Interviewer: The target is an ASCH domain-containing protein from Chloroflexota.
Target sequence: MRVKTLWVRDEPLQWILAGRKTIEVRVAYPNLTRLNAGDRLLLNGRYRFVIRRIARYRDFEELLAHEDPAAIAPDWTPVQLLEALRALYPPEKEALGVIALEIAPEETYGAAGTSGFLGEAPEGLPGAPDPYGAGASHSHGSHAGPDVAGG
Starting binder sequence, a 92-residue minibinder: QTLKEVLAEDNEEYPVEINEDDTEEDKQQNELEKRAFRQYRRYYRRALFFWRQYRHYRRNGYSRRAIRAALALYWIHYYRMEAAIKAALQFQ

Modelled complex:
Amino acid sequence: MRVKTLWVRDEPLQWILAGRKTIEVRVAYPNLTRLNAGDRLLLNGRYRFVIRRIARYRDFEELLAHEDPAAIAPDWTPVQLLEALRALYPPEKEALGVIALEIAPEETYGAAGTSGFLGEAPEGLPGAPDPYGAGASHSHGSHAGPDVAGG
Amino acid sequence: QTLKEVLAEDNEEYPVEINEDDTEEDKQQNELEKRAFRQYRRYYRRALFFWRQYRHYRRNGYSRRAIRAALALYWIHYYRMEAAIKAALQFQ
Repeated sequence: MRVKTLWVRDEPLQWILAGRKTIEVRVAYPNLTRLNAGDRLLLNGRYRFVIRRIARYRDFEELLAHEDPAAIAPDWTPVQLLEALRALYPPEKEALGVIALEIAPEETYGAAGTSGFLGEAPEGLPGAPDPYGAGASHSHGSHAGPDVAGG
Repeated sequence: QTLKEVLAEDNEEYPVEINEDDTEEDKQQNELEKRAFRQYRRYYRRALFFWRQYRHYRRNGYSRRAIRAALALYWIHYYRMEAAIKAALQFQ
């Protein structure tokens, strides 16, 4: 059994902790291709998850054709998600292949599984001040820009 | 929350689990990933602080100069945050 520490942006992390995001998407870097179902993730050095399933795809388009985009980014359209993923990873990295990790909390039966975590994202959108007139959207909850692939 | 408190969080610990079969390259990679993420977190927290300051100044009738300065500081740290996350993602 391996434990991989994985670093996730704050907004996707909130979706994961709330149970809304169950699929994490990454490029198929060597340190990720060693993972198997049953291996653990340590998210941001704090949160322990189990890998339930791993699926590998040729590119993000194939991944999004086979995985539920709402399980990756619950407030986003598939087009927004594809654009965000390609903004984070250049074409030469996407060409390595891509991975969908289906994850669940290691303690799915913990008595106080929500203790200290409310399951709601805080207000305050770092990327959405109104002076630009674009990208500010409450349909994304606390997020108004491309930052879903890191978590 | 004050700026001093935000800056004190720059020393937050980020433990990494070690596997018995980790090579020296794996250990070095883990440290690079952690360092890149720590930079992302620093700028994220600072951007959020200046965003909240901007909103506070707008709501409470501060001068246009103060409002613009807070907004400018928000964008400076926002773009630094974006650069840091792109760097972190090249490792994972």
No laboratory measurements stand behind this conversation: the structures and the binding effects are all computed predictions.

Interviewer: The first mutant changes a loop residue near the binder's N-terminus, Glu17Ala. Would that be a gain or a loss for binding to the target?

Designer: A gain, by prediction, and a plain one. In the starting design, Glu17 lies against the target's Val3 and Leu42, pairs its charge with the target's Arg48, and uses its backbone to hydrogen-bond Thr5. Ala17 keeps the backbone bond and the Val3 contact but gives up Leu42 and the charge pair. The binder's Val16 also loses its contact with Thr5. Counting contacts would suggest the opposite result, so they don't explain it. One possible inference is that a small, uncharged side chain suits the apolar surface of Val3 better than an acid does. Glu17Ala is carried forward into the parent sequence.

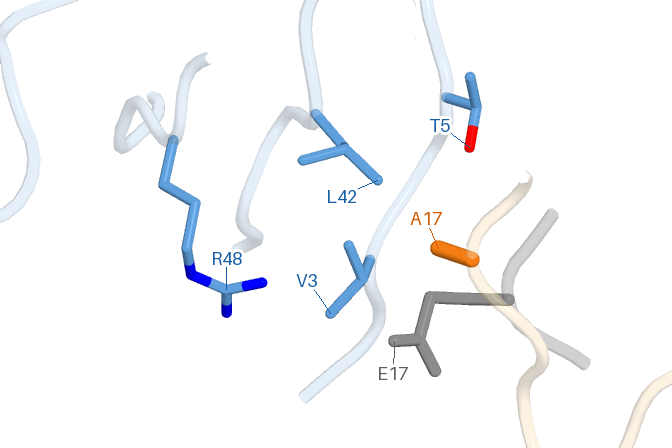
Close-up of Glu17Ala, with the old side chain in gray, the new one in orange and the target's Val3, Thr5, Leu42 and Arg48 in blue. Here and below, any dashes link polar atoms that lie close in one sampled model; the text counts only contacts that most of the models share.

Interviewer: Next is Leu89Val, near the end of the binder's third helix. How would it change the binder's engagement with the target?

Designer: It is predicted to leave engagement about unchanged. Leu89 rests on the target's Leu88 and Tyr89, while its backbone hydrogen-bonds Tyr29. Val89 does all of that too. Nearby, the binder's Gln92 trades a contact with the target's Trp7 for one with Tyr29. The likely reason for the tie is that valine, though smaller, is still apolar and still covers the same two residues. The parent sequence stays as it was, with Leu89.

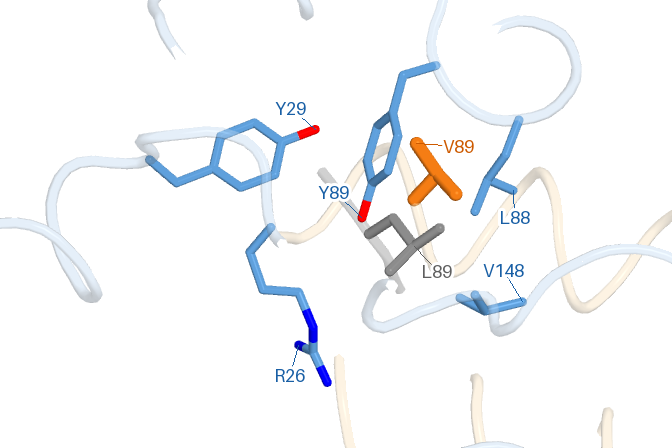
Close-up of Leu89Val, with the target's Arg26, Tyr29, Leu88, Tyr89 and Val148 drawn.

Interviewer: Now Tyr40Asp, in the binder's second helix. Predict the direction in which it shifts affinity for the target.

Designer: Neither direction; the predicted affinity is about the same. Tyr40 lies over the target's Arg9 and Asp10, and its side chain hydrogen-bonds Asp10, including that residue's backbone. Asp40 loses those contacts and forms a salt bridge with Arg9 instead. Elsewhere, the binder's Asn30 gains a hydrogen bond to Lys4, Leu48 loses its contact with Leu125, and Gln92 again moves from Trp7 to Tyr29. A fair inference is that the new attraction between opposite charges offsets what the aromatic ring gave. Tyr40 remains in the parent sequence.

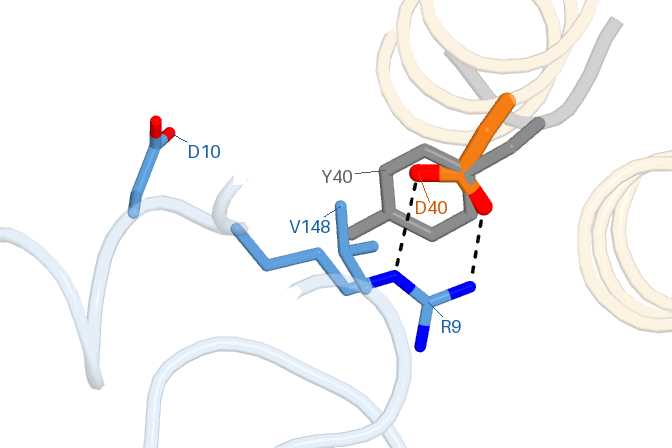
Close-up of Tyr40Asp, with the target's Arg9, Asp10 and Val148 drawn.

Interviewer: Glu33Gln is also in the second helix. Does it weaken the interaction between the binder and the target?

Designer: No, the interaction is predicted to be essentially unaffected. Glu33 forms a salt bridge with the target's Lys4 and a hydrogen bond with Asn31. Gln33, which has no charge, keeps neither and at most grazes Trp7. The one gain is at the binder's Gln90, whose backbone now hydrogen-bonds Tyr29. It may be that the Lys4 pair contributes little net binding here, but the contacts alone don't settle that. The edit is not carried forward.

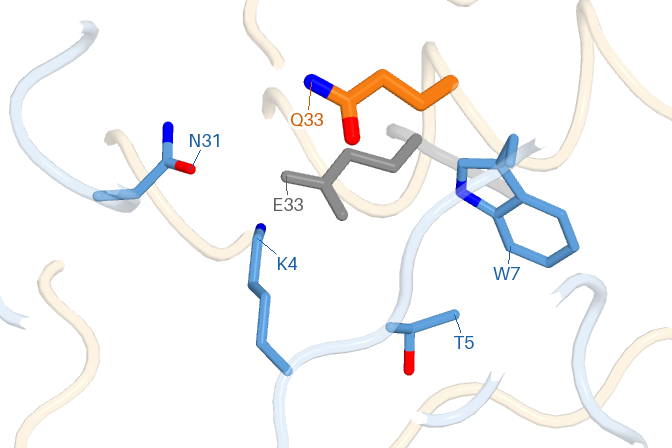
Close-up of Glu33Gln, with the target's Lys4, Thr5, Trp7 and Asn31 drawn.

Interviewer: Back to position 89, this time with a larger side chain: Leu89Phe. Does it raise, lower or preserve binding to the target?

Designer: It preserves it, according to the predictions. Phe89 keeps the contacts with the target's Leu88 and Tyr89 and the backbone hydrogen bond to Tyr29, and it reaches two more residues, Arg9 and Arg26. Meanwhile Gln92 loses Trp7. The extra reach brings no predicted benefit. Taken with the valine mutant, this suggests that the position accepts apolar side chains of several sizes. Leu89 stays.

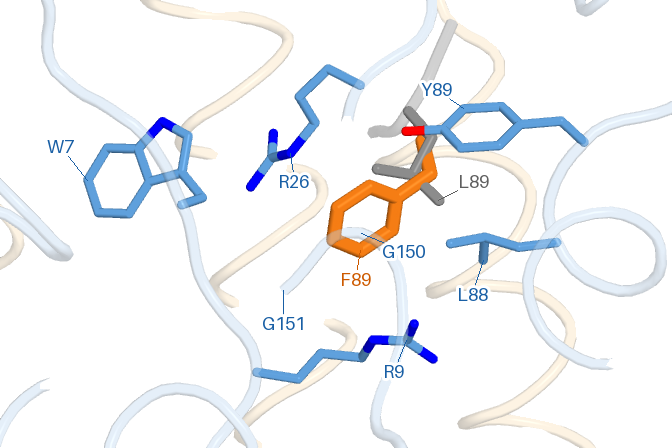
Close-up of Leu89Phe, with the target's Trp7, Arg9, Arg26, Leu88, Tyr89, Gly150 and Gly151 drawn.

Interviewer: In the second helix, consider Leu48Ile. A gain or a loss for binding to the target?

Designer: Neither one; the mutant is predicted to bind about as well as the parent sequence. Leu48 sits against the target's Leu125, and Ile48 does the same. The binder's modelled placement shifts somewhat, and the backbone of Gln92 picks up a hydrogen bond to Arg26. The tie is plausible because the two side chains are equally apolar and nearly the same size. Leu48 is retained.

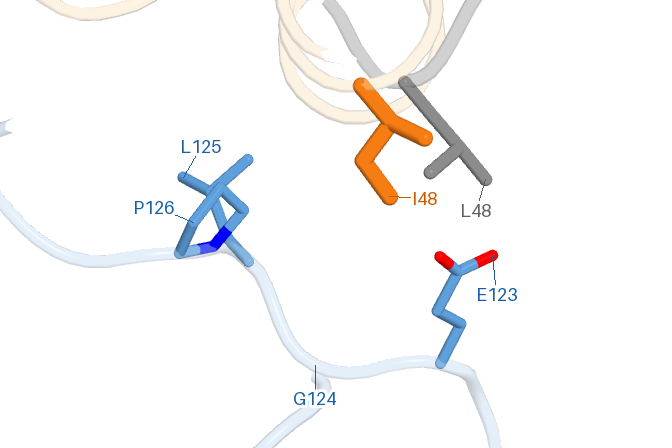
Close-up of Leu48Ile, with the target's Glu123, Gly124, Leu125 and Pro126 drawn.

Interviewer: Trp75Ser replaces a large aromatic in the third helix with a very small residue. How would it change the binder's engagement with the target?

Designer: It is predicted to strengthen engagement, plainly. In the parent sequence, Trp75 has no lasting contact with the target, so little is given up. Ser75 touches Pro129, and the side chain of the neighboring Tyr78 gains a hydrogen bond to the backbone of Ala128. Gln92 loses Trp7 again. The inference is one of size: removing a bulky, poorly used ring may let this stretch of helix settle better against the target. Trp75Ser joins Glu17Ala in the parent sequence.

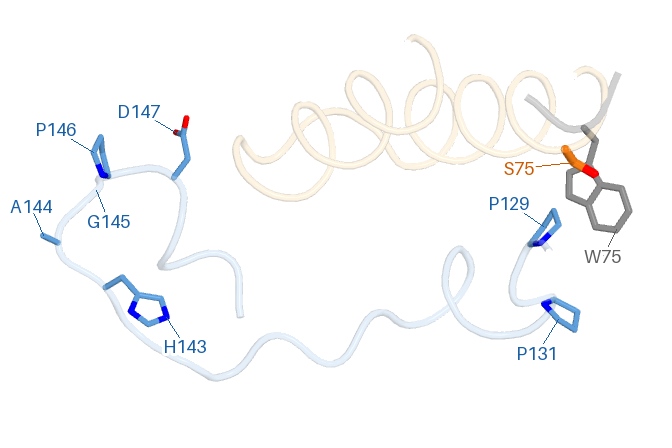
Close-up of Trp75Ser, with the target's Pro129, Pro131, His143, Ala144, Gly145, Pro146 and Asp147 drawn.

Interviewer: The next mutant has two edits in the third helix, Ile67Trp and Ile85Gln. Predict the direction in which they shift affinity for the target.

Designer: Downward, and by a large margin in the predictions. Position 67 has no steady target contact before or after. Ile85 rests on the target's Arg9; Gln85 touches both Arg9 and Trp7. Around it, Tyr14 and Val16 lose Trp7 and Glu33 loses its bond to Asn31, while Pro15 gains Gly45, Tyr40 gains Trp7 and Gln92 gains a bond to the backbone of Thr5. That mixed picture doesn't explain so large a drop, and the pair can't be separated, so neither edit takes the blame alone. Both are dropped.

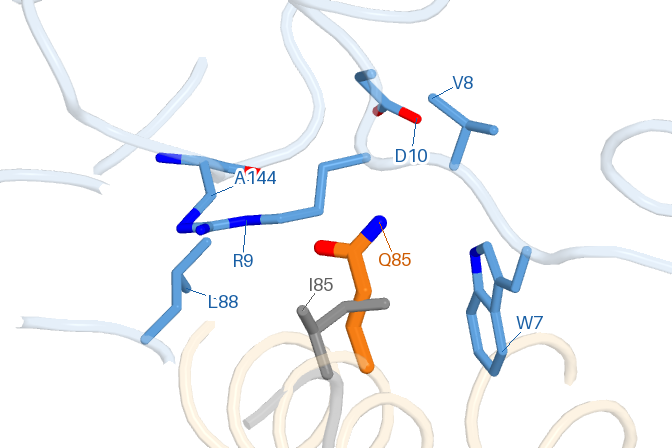
Close-up of Ile85Gln, with the target's Trp7, Val8, Arg9, Asp10, Leu88 and Ala144 drawn.

Interviewer: Another pair: Pro15Glu in the N-terminal loop, with Ile85Val in the third helix. Does it weaken the interaction between the binder and the target?

Designer: No, the interaction is predicted to tighten, plainly. Pro15 only skims the target's Thr5, Trp7, Leu42 and Gly45, whereas Glu15 makes a firmer contact with Gly45. At position 85, valine rests on Arg9 just as isoleucine does, perhaps because it is also apolar and only slightly smaller. The contact gained at position 15 is suggestive, but the edits came together and the credit can't be divided. Both enter the parent sequence, alongside Ala17 and Ser75.

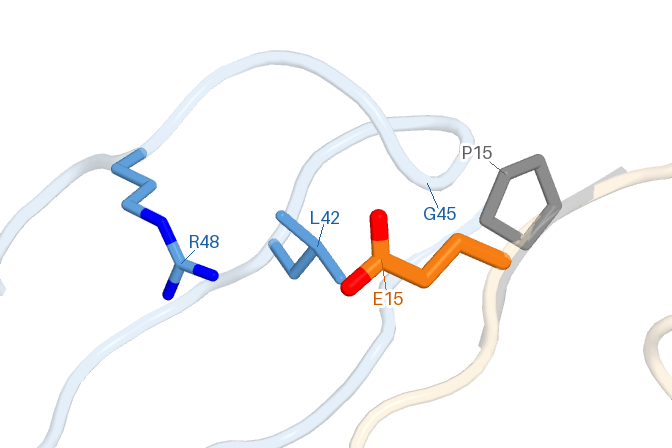
Close-up of Pro15Glu, with the target's Leu42, Gly45 and Arg48 drawn.

Interviewer: Asp22Phe puts an aromatic in place of an acid in the N-terminal loop. Does it raise, lower or preserve binding to the target?

Designer: It lowers it, and the predicted loss is large. Asp22 forms a salt bridge with the target's Arg2. Phe22 finds no steady contact at all, and the binder's Asn19 also loses its contact with Arg2. The likely reason is charge: phenylalanine can't pair with an arginine as an acid does. The parent sequence keeps Asp22.

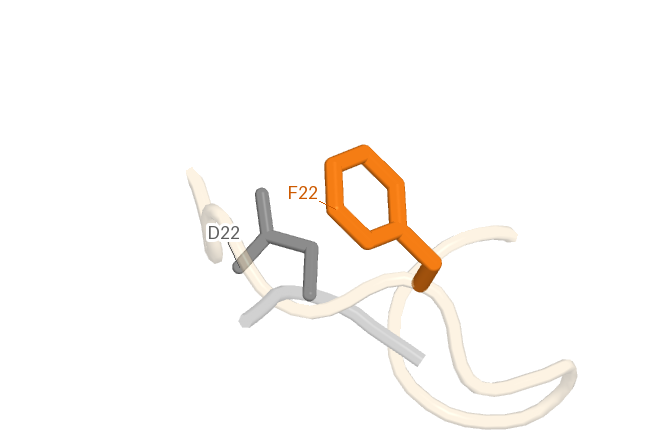
Close-up of Asp22Phe, with the old binder laid onto the new pose and no target residue near enough to be drawn.

Interviewer: Position 48 again, now with a charge: Leu48Arg. A gain or a loss for binding to the target?

Designer: Neither one, by prediction. Arg48 of the binder still lies against the target's Leu125, as Leu48 does, and no charge partner appears for it. The carbon-rich part of arginine's long side chain may be enough to stand in for leucine. With isoleucine also tying, this position looks tolerant. Leu48 stays.

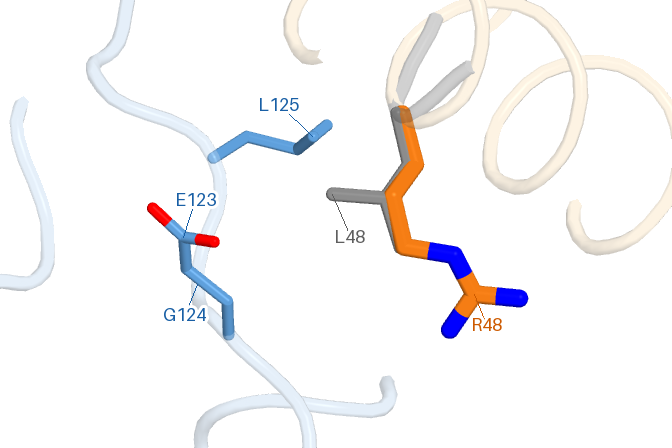
Close-up of Leu48Arg, with the target's Glu123, Gly124 and Leu125 drawn.

Interviewer: Two aromatics are cut down together: Phe37Ser in the second helix and Tyr74Ser in the third. How would that change the binder's engagement with the target?

Designer: It is predicted to weaken engagement severely. Phe37 covers the target's Trp7 and Asn44. Tyr74 covers Pro126 and Pro129, and its side chain hydrogen-bonds the backbone of Gly127. With serine at both positions, the model can't place the binder reliably, so there are no new contacts to interpret. Serine is too small to replace the surface of either ring, which probably matters, but how the loss divides between the two is unknown. Neither edit is kept.

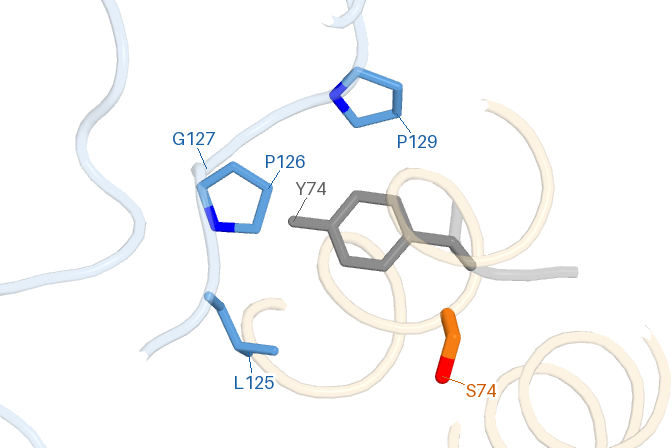
Close-up of Tyr74Ser, with the mutant laid onto the earlier design's pose and the target's Leu125, Pro126, Gly127 and Pro129 drawn.

Interviewer: Tyr44Arg, in the second helix, faces an acidic residue on the target. Predict the direction in which it shifts affinity.

Designer: Downward, again by a large predicted margin. Tyr44 rests on the target's Asp10 and Leu125. Arg44 keeps both, adds a salt bridge with Asp10 and hydrogen-bonds the backbone of Glu123. Yet the binder's Arg41 loses its own salt bridge with Asp10 and ends up near the target's Arg46, a like charge. Lys34 also loses Trp7, and Tyr40 loses Arg9. New charge pairs from Asp26 to Arg2 and from Glu82 to Arg9 don't rescue the prediction. A reasonable inference is that a second positive charge competes with Arg41 for one acid. Tyr44 stays.

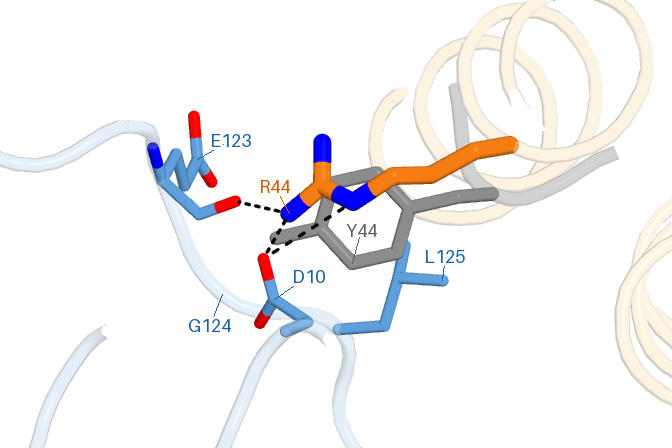
Close-up of Tyr44Arg, with the target's Asp10, Glu123, Gly124 and Leu125 drawn.

Interviewer: Glu15Asn in the loop comes with Tyr79Phe in the third helix. Does this mutant weaken the interaction between the binder and the target?

Designer: No, the interaction is predicted to be essentially unaffected. Asn15 keeps the contact with the target's Gly45 and adds a side-chain hydrogen bond to its backbone. Phe79 rests on Pro129 just as Tyr79 does, so the aromatic ring is probably what counts there. Since the edits were tried together, a small gain from one could hide a small loss from the other. The parent sequence keeps Glu15 and Tyr79.

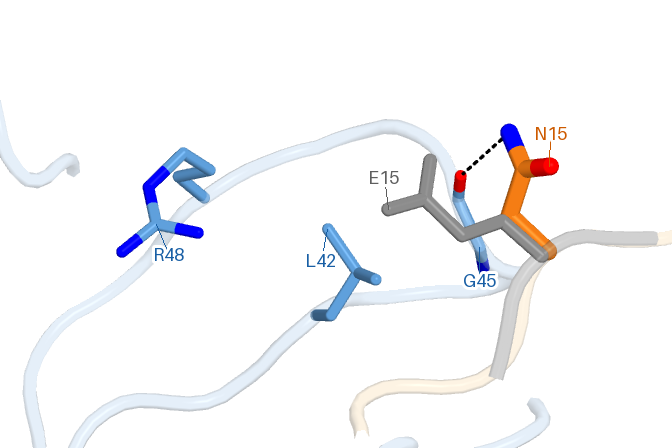
Close-up of Glu15Asn, with the target's Leu42, Gly45 and Arg48 drawn.

Interviewer: Leu71Tyr is in the third helix. Does it raise, lower or preserve binding to the target?

Designer: It preserves it, according to the predictions. Leu71 has no steady contact with the target. Tyr71 touches Pro129, Gly133 and Ala134, and its side chain hydrogen-bonds the backbone of Asp130. Those additions look favorable, and the contacts don't explain why they bring no predicted gain. Leu71 remains.

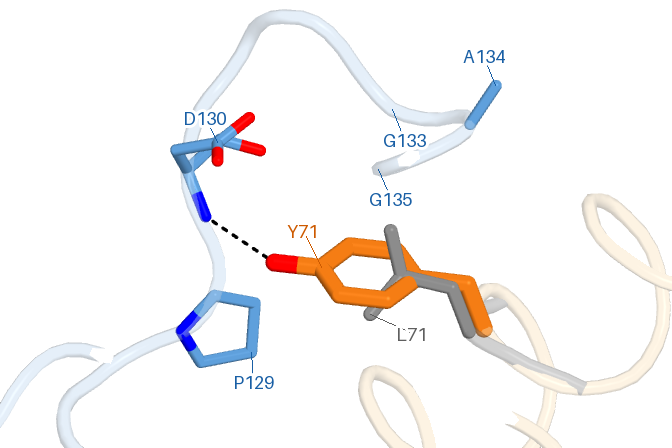
Close-up of Leu71Tyr, with the target's Pro129, Asp130, Gly133, Ala134 and Gly135 drawn.

Interviewer: Which design is the overall best?

Designer: The parent sequence that carries Glu17Ala, Trp75Ser, Pro15Glu and Ile85Val. It is predicted to bind far better than the starting design.
Final binder sequence: QTLKEVLAEDNEEYEVAINEDDTEEDKQQNELEKRAFRQYRRYYRRALFFWRQYRHYRRNGYSRRAIRAALALYSIHYYRMEAAVKAALQFQ

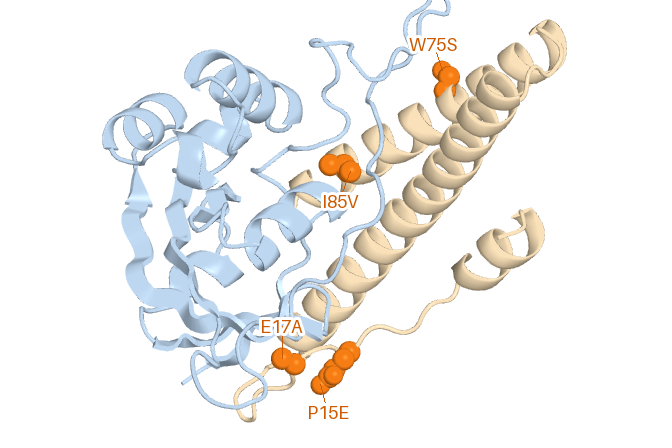
The whole final complex, with the target in pale blue, the binder in pale orange and the side chains that differ from the start shown as orange spheres.

Interviewer: What does this target want from a binder?

Designer: The predictions favor an acid at position 22, facing the target's Arg2; Asp21 pairs with the same arginine but was never varied. They favor tyrosine at 44, against Asp10 and Leu125, where arginine disturbs the neighboring charges. They also favor keeping the aromatics at 37, over Trp7 and Asn44, and at 74, over Pro126 and Pro129, though those two were only tested together.

Small side chains do well at 17, beside Val3, and at 75, beside Pro129. Position 85, against Arg9, seems to suit a compact apolar residue, but both of its tests included a second edit. Position 15 works with glutamate or asparagine near Gly45, with the same caution.

Other places are forgiving: 89 takes leucine, valine or phenylalanine, 48 takes leucine, isoleucine or arginine, and single changes at 33, 40 and 71 make little predicted difference.

What to avoid is replacing the acid at 22 with an aromatic, crowding a second positive charge around Asp10, or stripping the rings from 37 and 74 together. Nor should contacts simply be counted: Ala17 loses some and is predicted to help, while Tyr71 adds several and changes little.